Researcher: A methionine sits among the helices of this site, on an HTH arsR-type domain-containing protein from Propionibacteriales. Our binder is a 93-residue minibinder.

The target sequence is MPRIIRPDPVPPMSVTIATRVFASEVLVGLIRYYGQNPGSQTEAAAALDLTTQLVSSNTRLLIDAGVVVEQEKGSGRRGGKYAVDKQRVRELADALLRYSLGE

The starting binder is SALSSATKAALLELYREIAEEFGEYLRSQGVSETMMMSAERRMWLAYRRAVSAMDEAEEEVSEEEAKRKVRRALQETIAEIRREVREAARESD

Co-folded model of the target and the binder:
Amino acid sequence: MPRIIRPDPVPPMSVTIATRVFASEVLVGLIRYYGQNPGSQTEAAAALDLTTQLVSSNTRLLIDAGVVVEQEKGSGRRGGKYAVDKQRVRELADALLRYSLGE
Amino acid sequence: SALSSATKAALLELYREIAEEFGEYLRSQGVSETMMMSAERRMWLAYRRAVSAMDEAEEEVSEEEAKRKVRRALQETIAEIRREVREAARESD
């Protein structure tokens, strides 16, 4: 029989998401950057000395997790200003801690 | 703010209970990890929208009323996701 790899108890999905969102210095750095400096991916790439491709793929992950949101003004068809949902980030981090500490 | 700090804390605990229970249901249905992650994000967004709407209100909202509104918003989202899960299961069979 295949060995069960997952912990017991099985973590809530928010914990699984948190492990991906906080998985690297690039991801955490982008969260910090957009949280302090809502703006474009090009600006983030320049500020952090990262390639635009790396910023694009990691920003997509953060958007899919609900951590980064496109801040649109007016019609909403012009992308390119990204900000952080700070409540989302706090809840993901809190979920990770609660699970890790057995709470 | 129409919501006290104590009420906001109670609402977050209610969200956590409902979201965890629904996540266990989804896992029991064998849905993909992608679908489970999307569902979790949608539950969070529904929760946040409900809380924001109440917090922006002029009148104070009691803890009991706030819980009812949050539960309703989450249950509506749950119903939507359950329909999607059933539809996906039929297409896979």
């Amino acid at each position: 029989m295949p060995r069960i790899i997952r912990p017991d108890p099985v973590p809530p999905m928010s914990v699984t998401i948190a492990t991906r969102v906080f998985a690297s210095e690039v991801l955490v750095g982008l969260i910090r950057y957009y949280g302090q400096n809502p703006g474009s991916q090009t600006e983030a790439a320049a500020a952090l000395d990262l390639t635009t491709q790396l910023v694009s793929s990691n920003t997509r992950l953060l958007i899919d997790a609900g951590v980064v949101v496109e801040q649109e003004k007016g019609s909403g068809r012009r992308g390119g200003k990204y900000a952080v949902d700070k409540q989302r980030v706090r809840e993901l981090a809190d979920a990770l801690l609660r699970y890790s500490l057995g709470e | 703010s129409a919501l006290s700090s104590a009420t906001k804390a109670a609402l977050l605990e209610l969200y956590r209970e409902i979201a965890e229970e629904f996540g266990e249901y989804l896992r029991s249905q064998g849905v993909s990890e992608t679908m489970m992650m999307s569902a979790e994000r949608r539950m969070w967004l529904a929760y946040r929208r409900a809380v924001s709407a109440m917090d922006e209100a002029e009148e104070e909202v009691s803890e009991e009323e706030a819980k009812r509104k949050v539960r309703r918003a989450l249950q509506e989202t749950i119903a939507e996701i359950r329909r999607e899960v059933r539809e996906a299961a039929r297409e896979s069979d």

Modeller: All structures and outcomes here are computed predictions, with no assay behind them. That methionine is the target's M13, and the binder meets the site with its first two helices.

Researcher: What does the binder swap E40->W do, in helix 2?

Modeller: It is predicted to be harmless, with no gain, so the baseline stays. Both side chains rest against target M13, S14 and I17. Tryptophan forfeits the salt bridge to target R88, but new hydrogen bonds elsewhere may compensate.

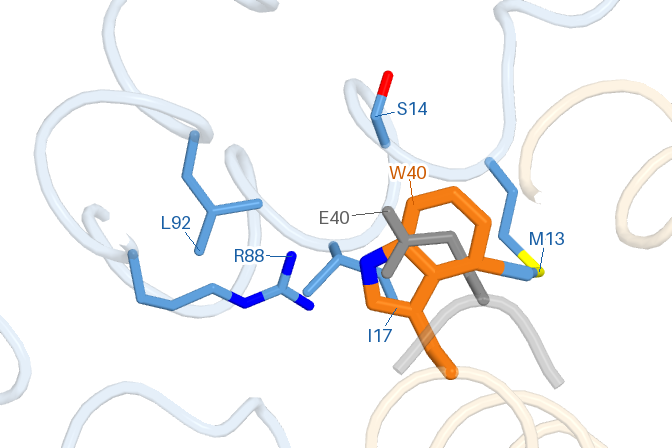
E40->W beside target M13, S14, I17 and R88, with the old side chain gray, the new one orange and target residues blue. These views use one predicted model apiece and draw its polar contacts as dashes; the discussion ignores those that don't recur across predictions.

Researcher: And R16->Q in helix 1, with W44->K in helix 2?

Modeller: That design is inferior by the score. R16 paired with target E91, and W44 lay across target Q87, R88 and E91. Neither replacement can be placed reliably, so the cause is uncertain.

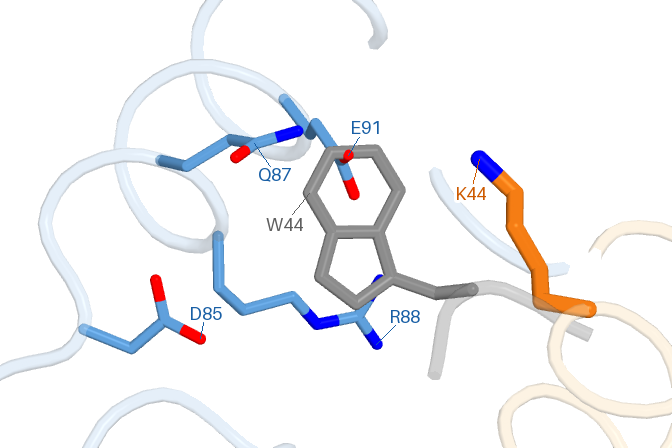
W44->K with target D85, Q87, R88 and E91.

Researcher: What about E40->S?

Modeller: Far superior by the score, it becomes the baseline. Serine keeps contact with target M13 and trades the R88 salt bridge for a hydrogen bond, while binder E13 gains a bridge to target R98. Since tryptophan brought no gain, a small polar group probably fits here better than a long or bulky one.

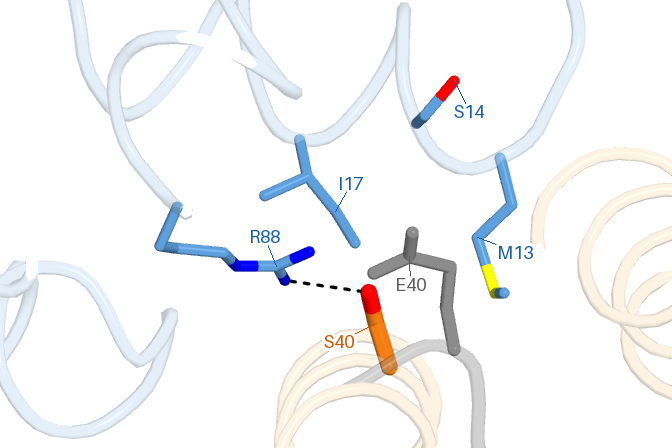
E40->S with target M13, S14, I17 and R88.

Researcher: How do R16->E and A19->L fare in helix 1?

Modeller: They are predicted to be very harmful. Leucine reaches target M13, which alanine only grazed. Glutamate pairs with target R98, replacing arginine's repulsion there, but the bridges from binder R16 to target D94 and binder E13 to R98 disappear. The two glutamates may compete.

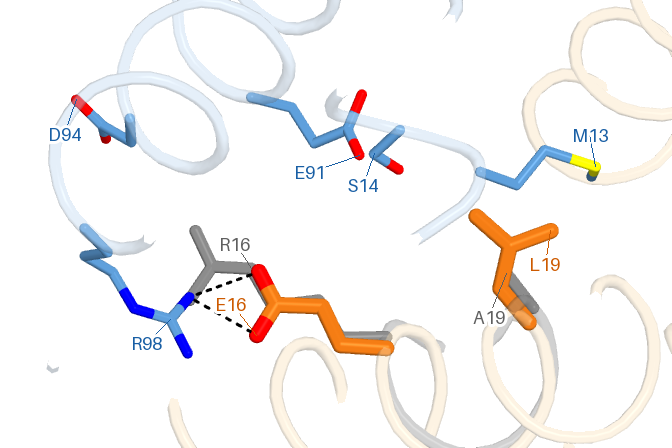
R16->E and A19->L with target M13, S14, E91, D94 and R98.

Researcher: And E20->D, in the same helix?

Modeller: It makes no real difference, and the baseline holds. The shorter acid still touches target P12 and adds hydrogen bonds to S14, perhaps worth little because water offers similar ones.

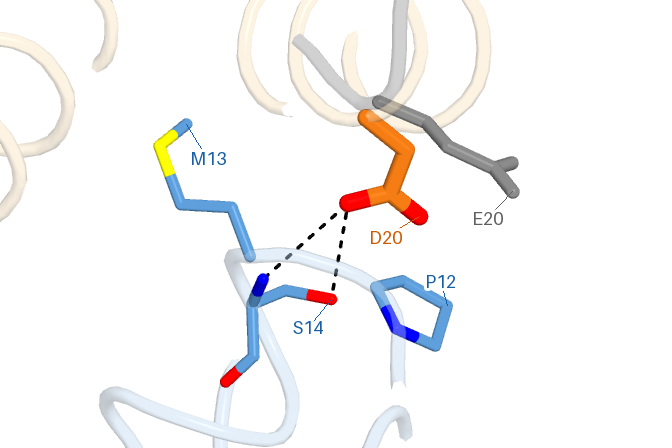
E20->D with target P12, M13 and S14.

Researcher: What follows from R16->Y with G23->P?

Modeller: A far inferior design by the score. Tyrosine lies against target E91 and R98 and hydrogen-bonds to E91's backbone, but loses the D94 bridge. Proline gains contact with target M13, yet lacks a backbone amide hydrogen and may distort helix 1. Either could be responsible.

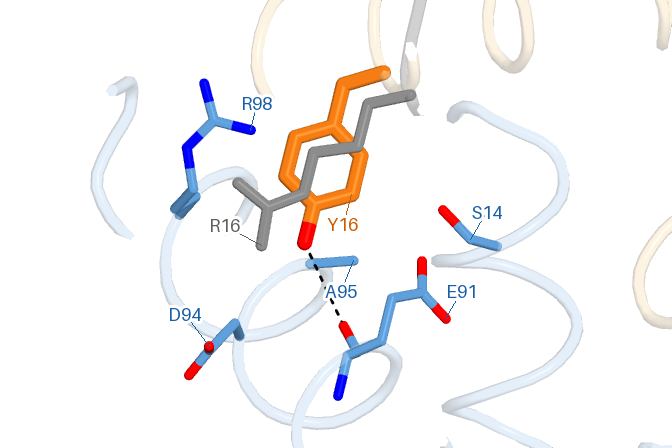
R16->Y with target S14, E91, D94, A95 and R98.

Researcher: How about R41->Y in helix 2?

Modeller: The swap is predicted to be harmful. Arginine ran along target D64, A65 and G66, whereas tyrosine meets only G66. Binder W44's hydrogen bond to target D85 and binder E13's bridge also go. A rigid ring may fit this helix end poorly.

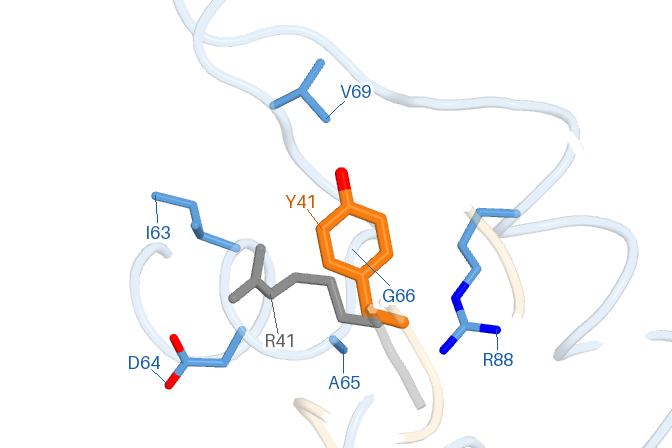
R41->Y with target D64, A65, G66 and their neighbours.

Researcher: And R27->M in helix 1?

Modeller: Harmless in the prediction, though no improvement, so it is not kept. Methionine retains contact with target V10. Losing the hydrogen bonds to target P11's backbone and T16 may be offset by removing a positive charge near target R6.

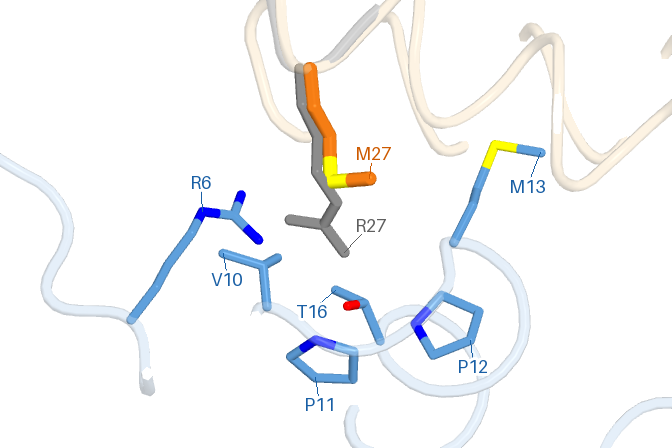
R27->M with target R6, V10, P11 and T16.

Researcher: What of A19->M with R48->Y?

Modeller: By the score, the pair is far inferior. Methionine only brushes target M13, as alanine did. In helix 2, tyrosine still touches target Q87 but loses arginine's hydrogen bond to it and the salt bridge to target D85. That lost charge is a plausible cause, though not isolated.

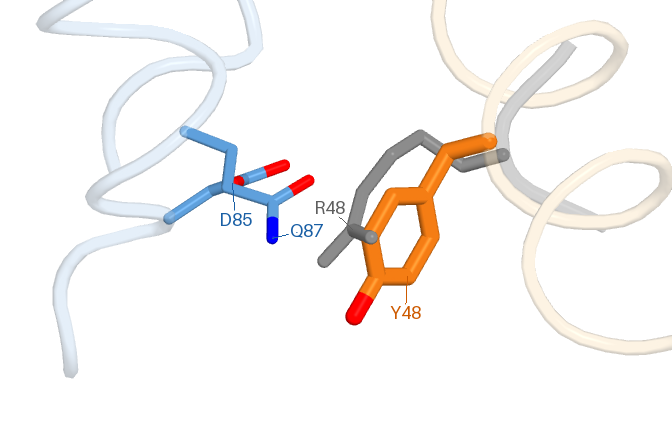
R48->Y with target D85 and Q87.

Researcher: And L26->M in helix 1, with R48->K?

Modeller: This design is superior by the score, and both swaps join the baseline. Position 26 skims target M13 before and after. Lysine gives up target Q87 but keeps the D85 bridge and settles against that residue. The shorter cation may fit more closely, but the credit cannot be divided.

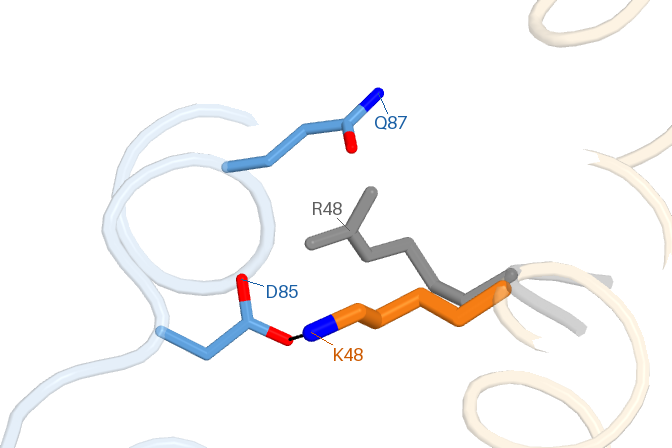
R48->K with target D85 and Q87.

Researcher: What happens with Y15->R in helix 1 and K48->H?

Modeller: The prediction is that they are very harmful. Arginine turns tyrosine's contact with target E91 into a salt bridge, but binder R16 loses target D94. Histidine, usually uncharged, exchanges the D85 bridge for a hydrogen bond to target Q87. This again suggests that position 48 needs a positive charge.

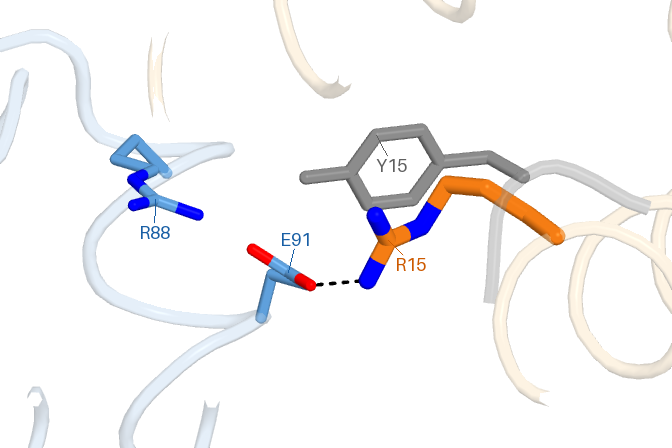
Y15->R with target R88 and E91.

Researcher: How about E33->Q and M36->W in helix 2?

Modeller: They leave the design far inferior by the score. Glutamine cannot keep the salt bridge to target R20, and binder M37 loses R20 too. Tryptophan extends methionine's contact with target M13 to T16. Lost charge, added bulk or both could explain it.

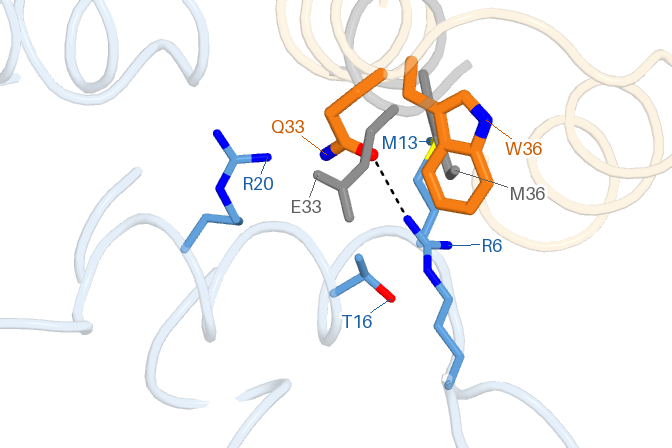
M36->W and E33->Q with target R6, M13, T16 and R20.

Researcher: And Y15->F with R27->Y?

Modeller: Together they are predicted to be harmful. Phenylalanine still rests on target E91. Tyrosine keeps arginine's contacts with target V10, P11 and T16, and lies against R6 without the repulsion. These contacts don't explain the decline.

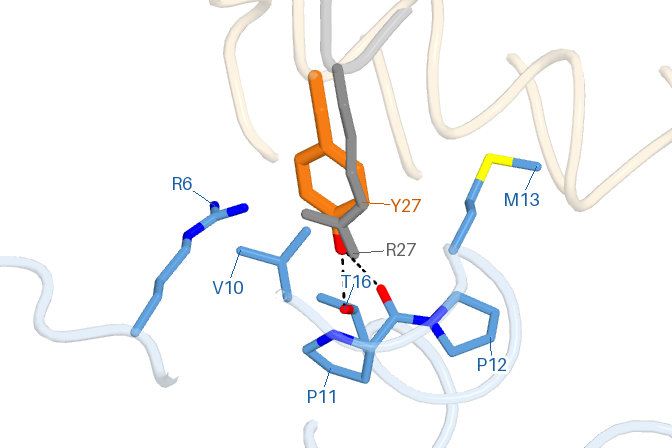
R27->Y with target R6, V10, P11 and T16.

Researcher: What do M37->I and R41->G do in helix 2?

Modeller: They are predicted to be helpful, and both enter the baseline. Isoleucine keeps target R20, D64 and A65 and adds nonpolar I17. Glycine drops arginine's packing on target D64 and G66 and its hydrogen bond to I63's backbone. Binder Y15 now hydrogen-bonds to target R88, and binder R16 switches from D94 to E91. Less bulk may let the helix seat better, though neither swap is isolated.

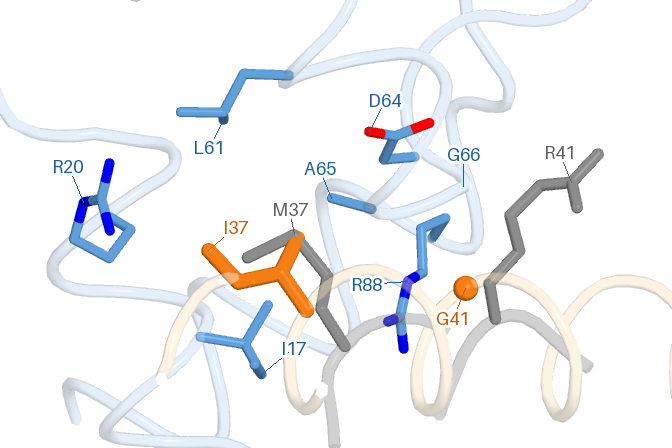
M37->I and R41->G with target I17, R20, D64, A65 and G66.

Researcher: And R27->Y paired with E33->D?

Modeller: The design is level by the score, so neither is kept. Tyrosine adds contact with target R6 and M13, and aspartate bridges to R6 as well as R20. Binder E20, however, loses contact with target M13 and a hydrogen bond to S14's backbone, which may cancel the gains.

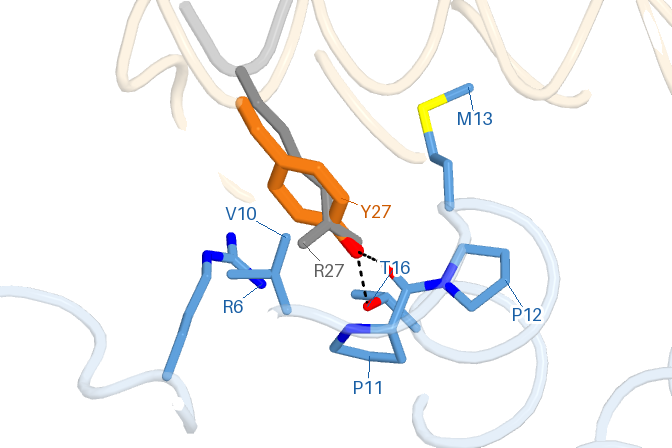
R27->Y with target R6, V10, M13 and T16.

Researcher: What about I37->R?

Modeller: It is inferior by the score. Arginine keeps target I17 and A65 and reaches L61, but loses R20 and D64, and binder E33 no longer packs against R20. A cation probably suits this largely nonpolar patch poorly, especially beside the target's own arginine.

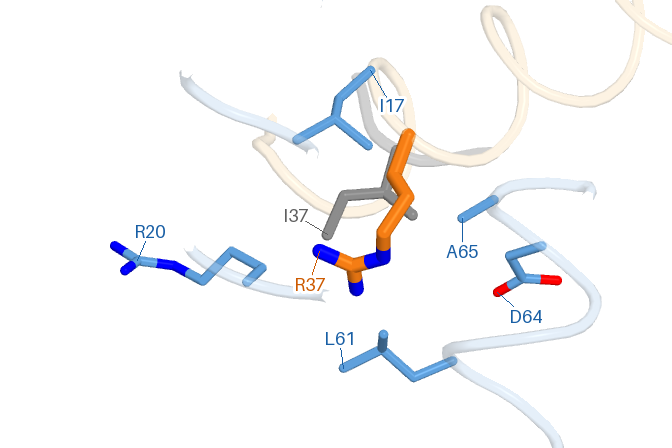
I37->R with target I17, R20, L61, D64 and A65.

Researcher: And L12->Y in helix 1, with R42->K in helix 2?

Modeller: That pair is predicted to be harmful. Tyrosine packs against and hydrogen-bonds to target E91, which leucine hardly reached. Lysine loses arginine's faint contact with target D64, and binder K48 loses a hydrogen bond to Q87 that it makes in the baseline. The contacts give no clear reason.

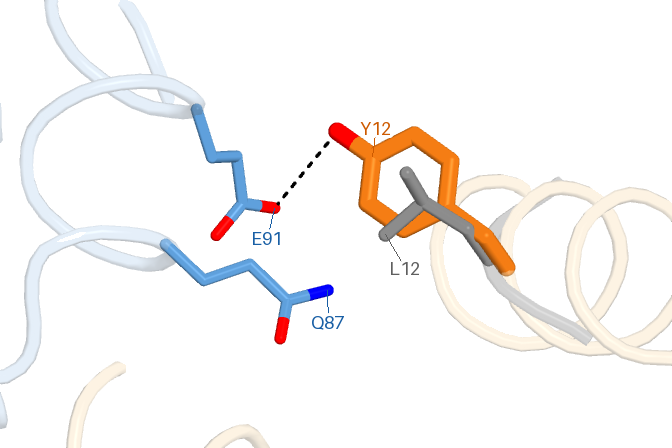
L12->Y with target Q87 and E91.

Researcher: Which design is best overall?

Modeller: The one carrying E40->S, L26->M, R48->K, M37->I and R41->G. It is far superior to the start by the score, with a confidently predicted interface.

Its sequence is SALSSATKAALLELYREIAEEFGEYMRSQGVSETMMISASGRMWLAYKRAVSAMDEAEEEVSEEEAKRKVRRALQETIAEIRREVREAARESD

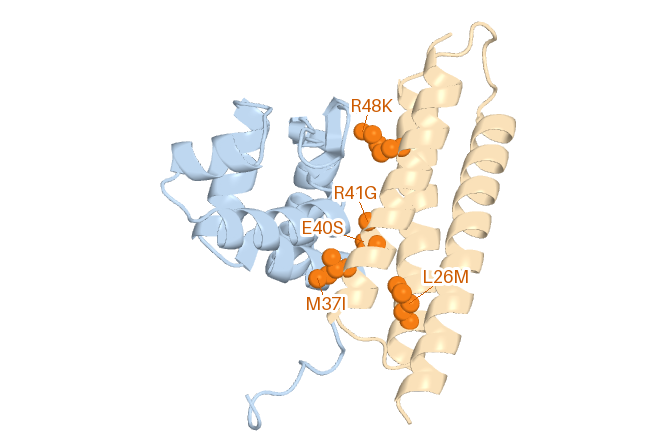
The final complex, with the target pale blue, the binder pale orange and changed side chains as orange spheres.

Researcher: What does this target want from a binder?

Modeller: The predictions favor nonpolar cover for target M13 and I17, from binder M36, I37 and M43, beside a small polar S40 that hydrogen-bonds to target R88. Binder W44 spreads its ring over target Q87, R88 and E91, with Y15 also bonding to R88.

Around these, they favor opposite charges: an acid at binder 33 for target R20, arginine at 16 for E91 or D94, and lysine at 48 for D85. Binder E20 and R27 hold the target's stretch from V10 to T16, though aspartate at 20 or methionine at 27 does about as well.

They disfavor arginine at binder 37 and tyrosine at 41, where glycine works alongside I37. Removing the charges at 16, 33 or 48 also looks risky, though that evidence comes entirely from paired swaps.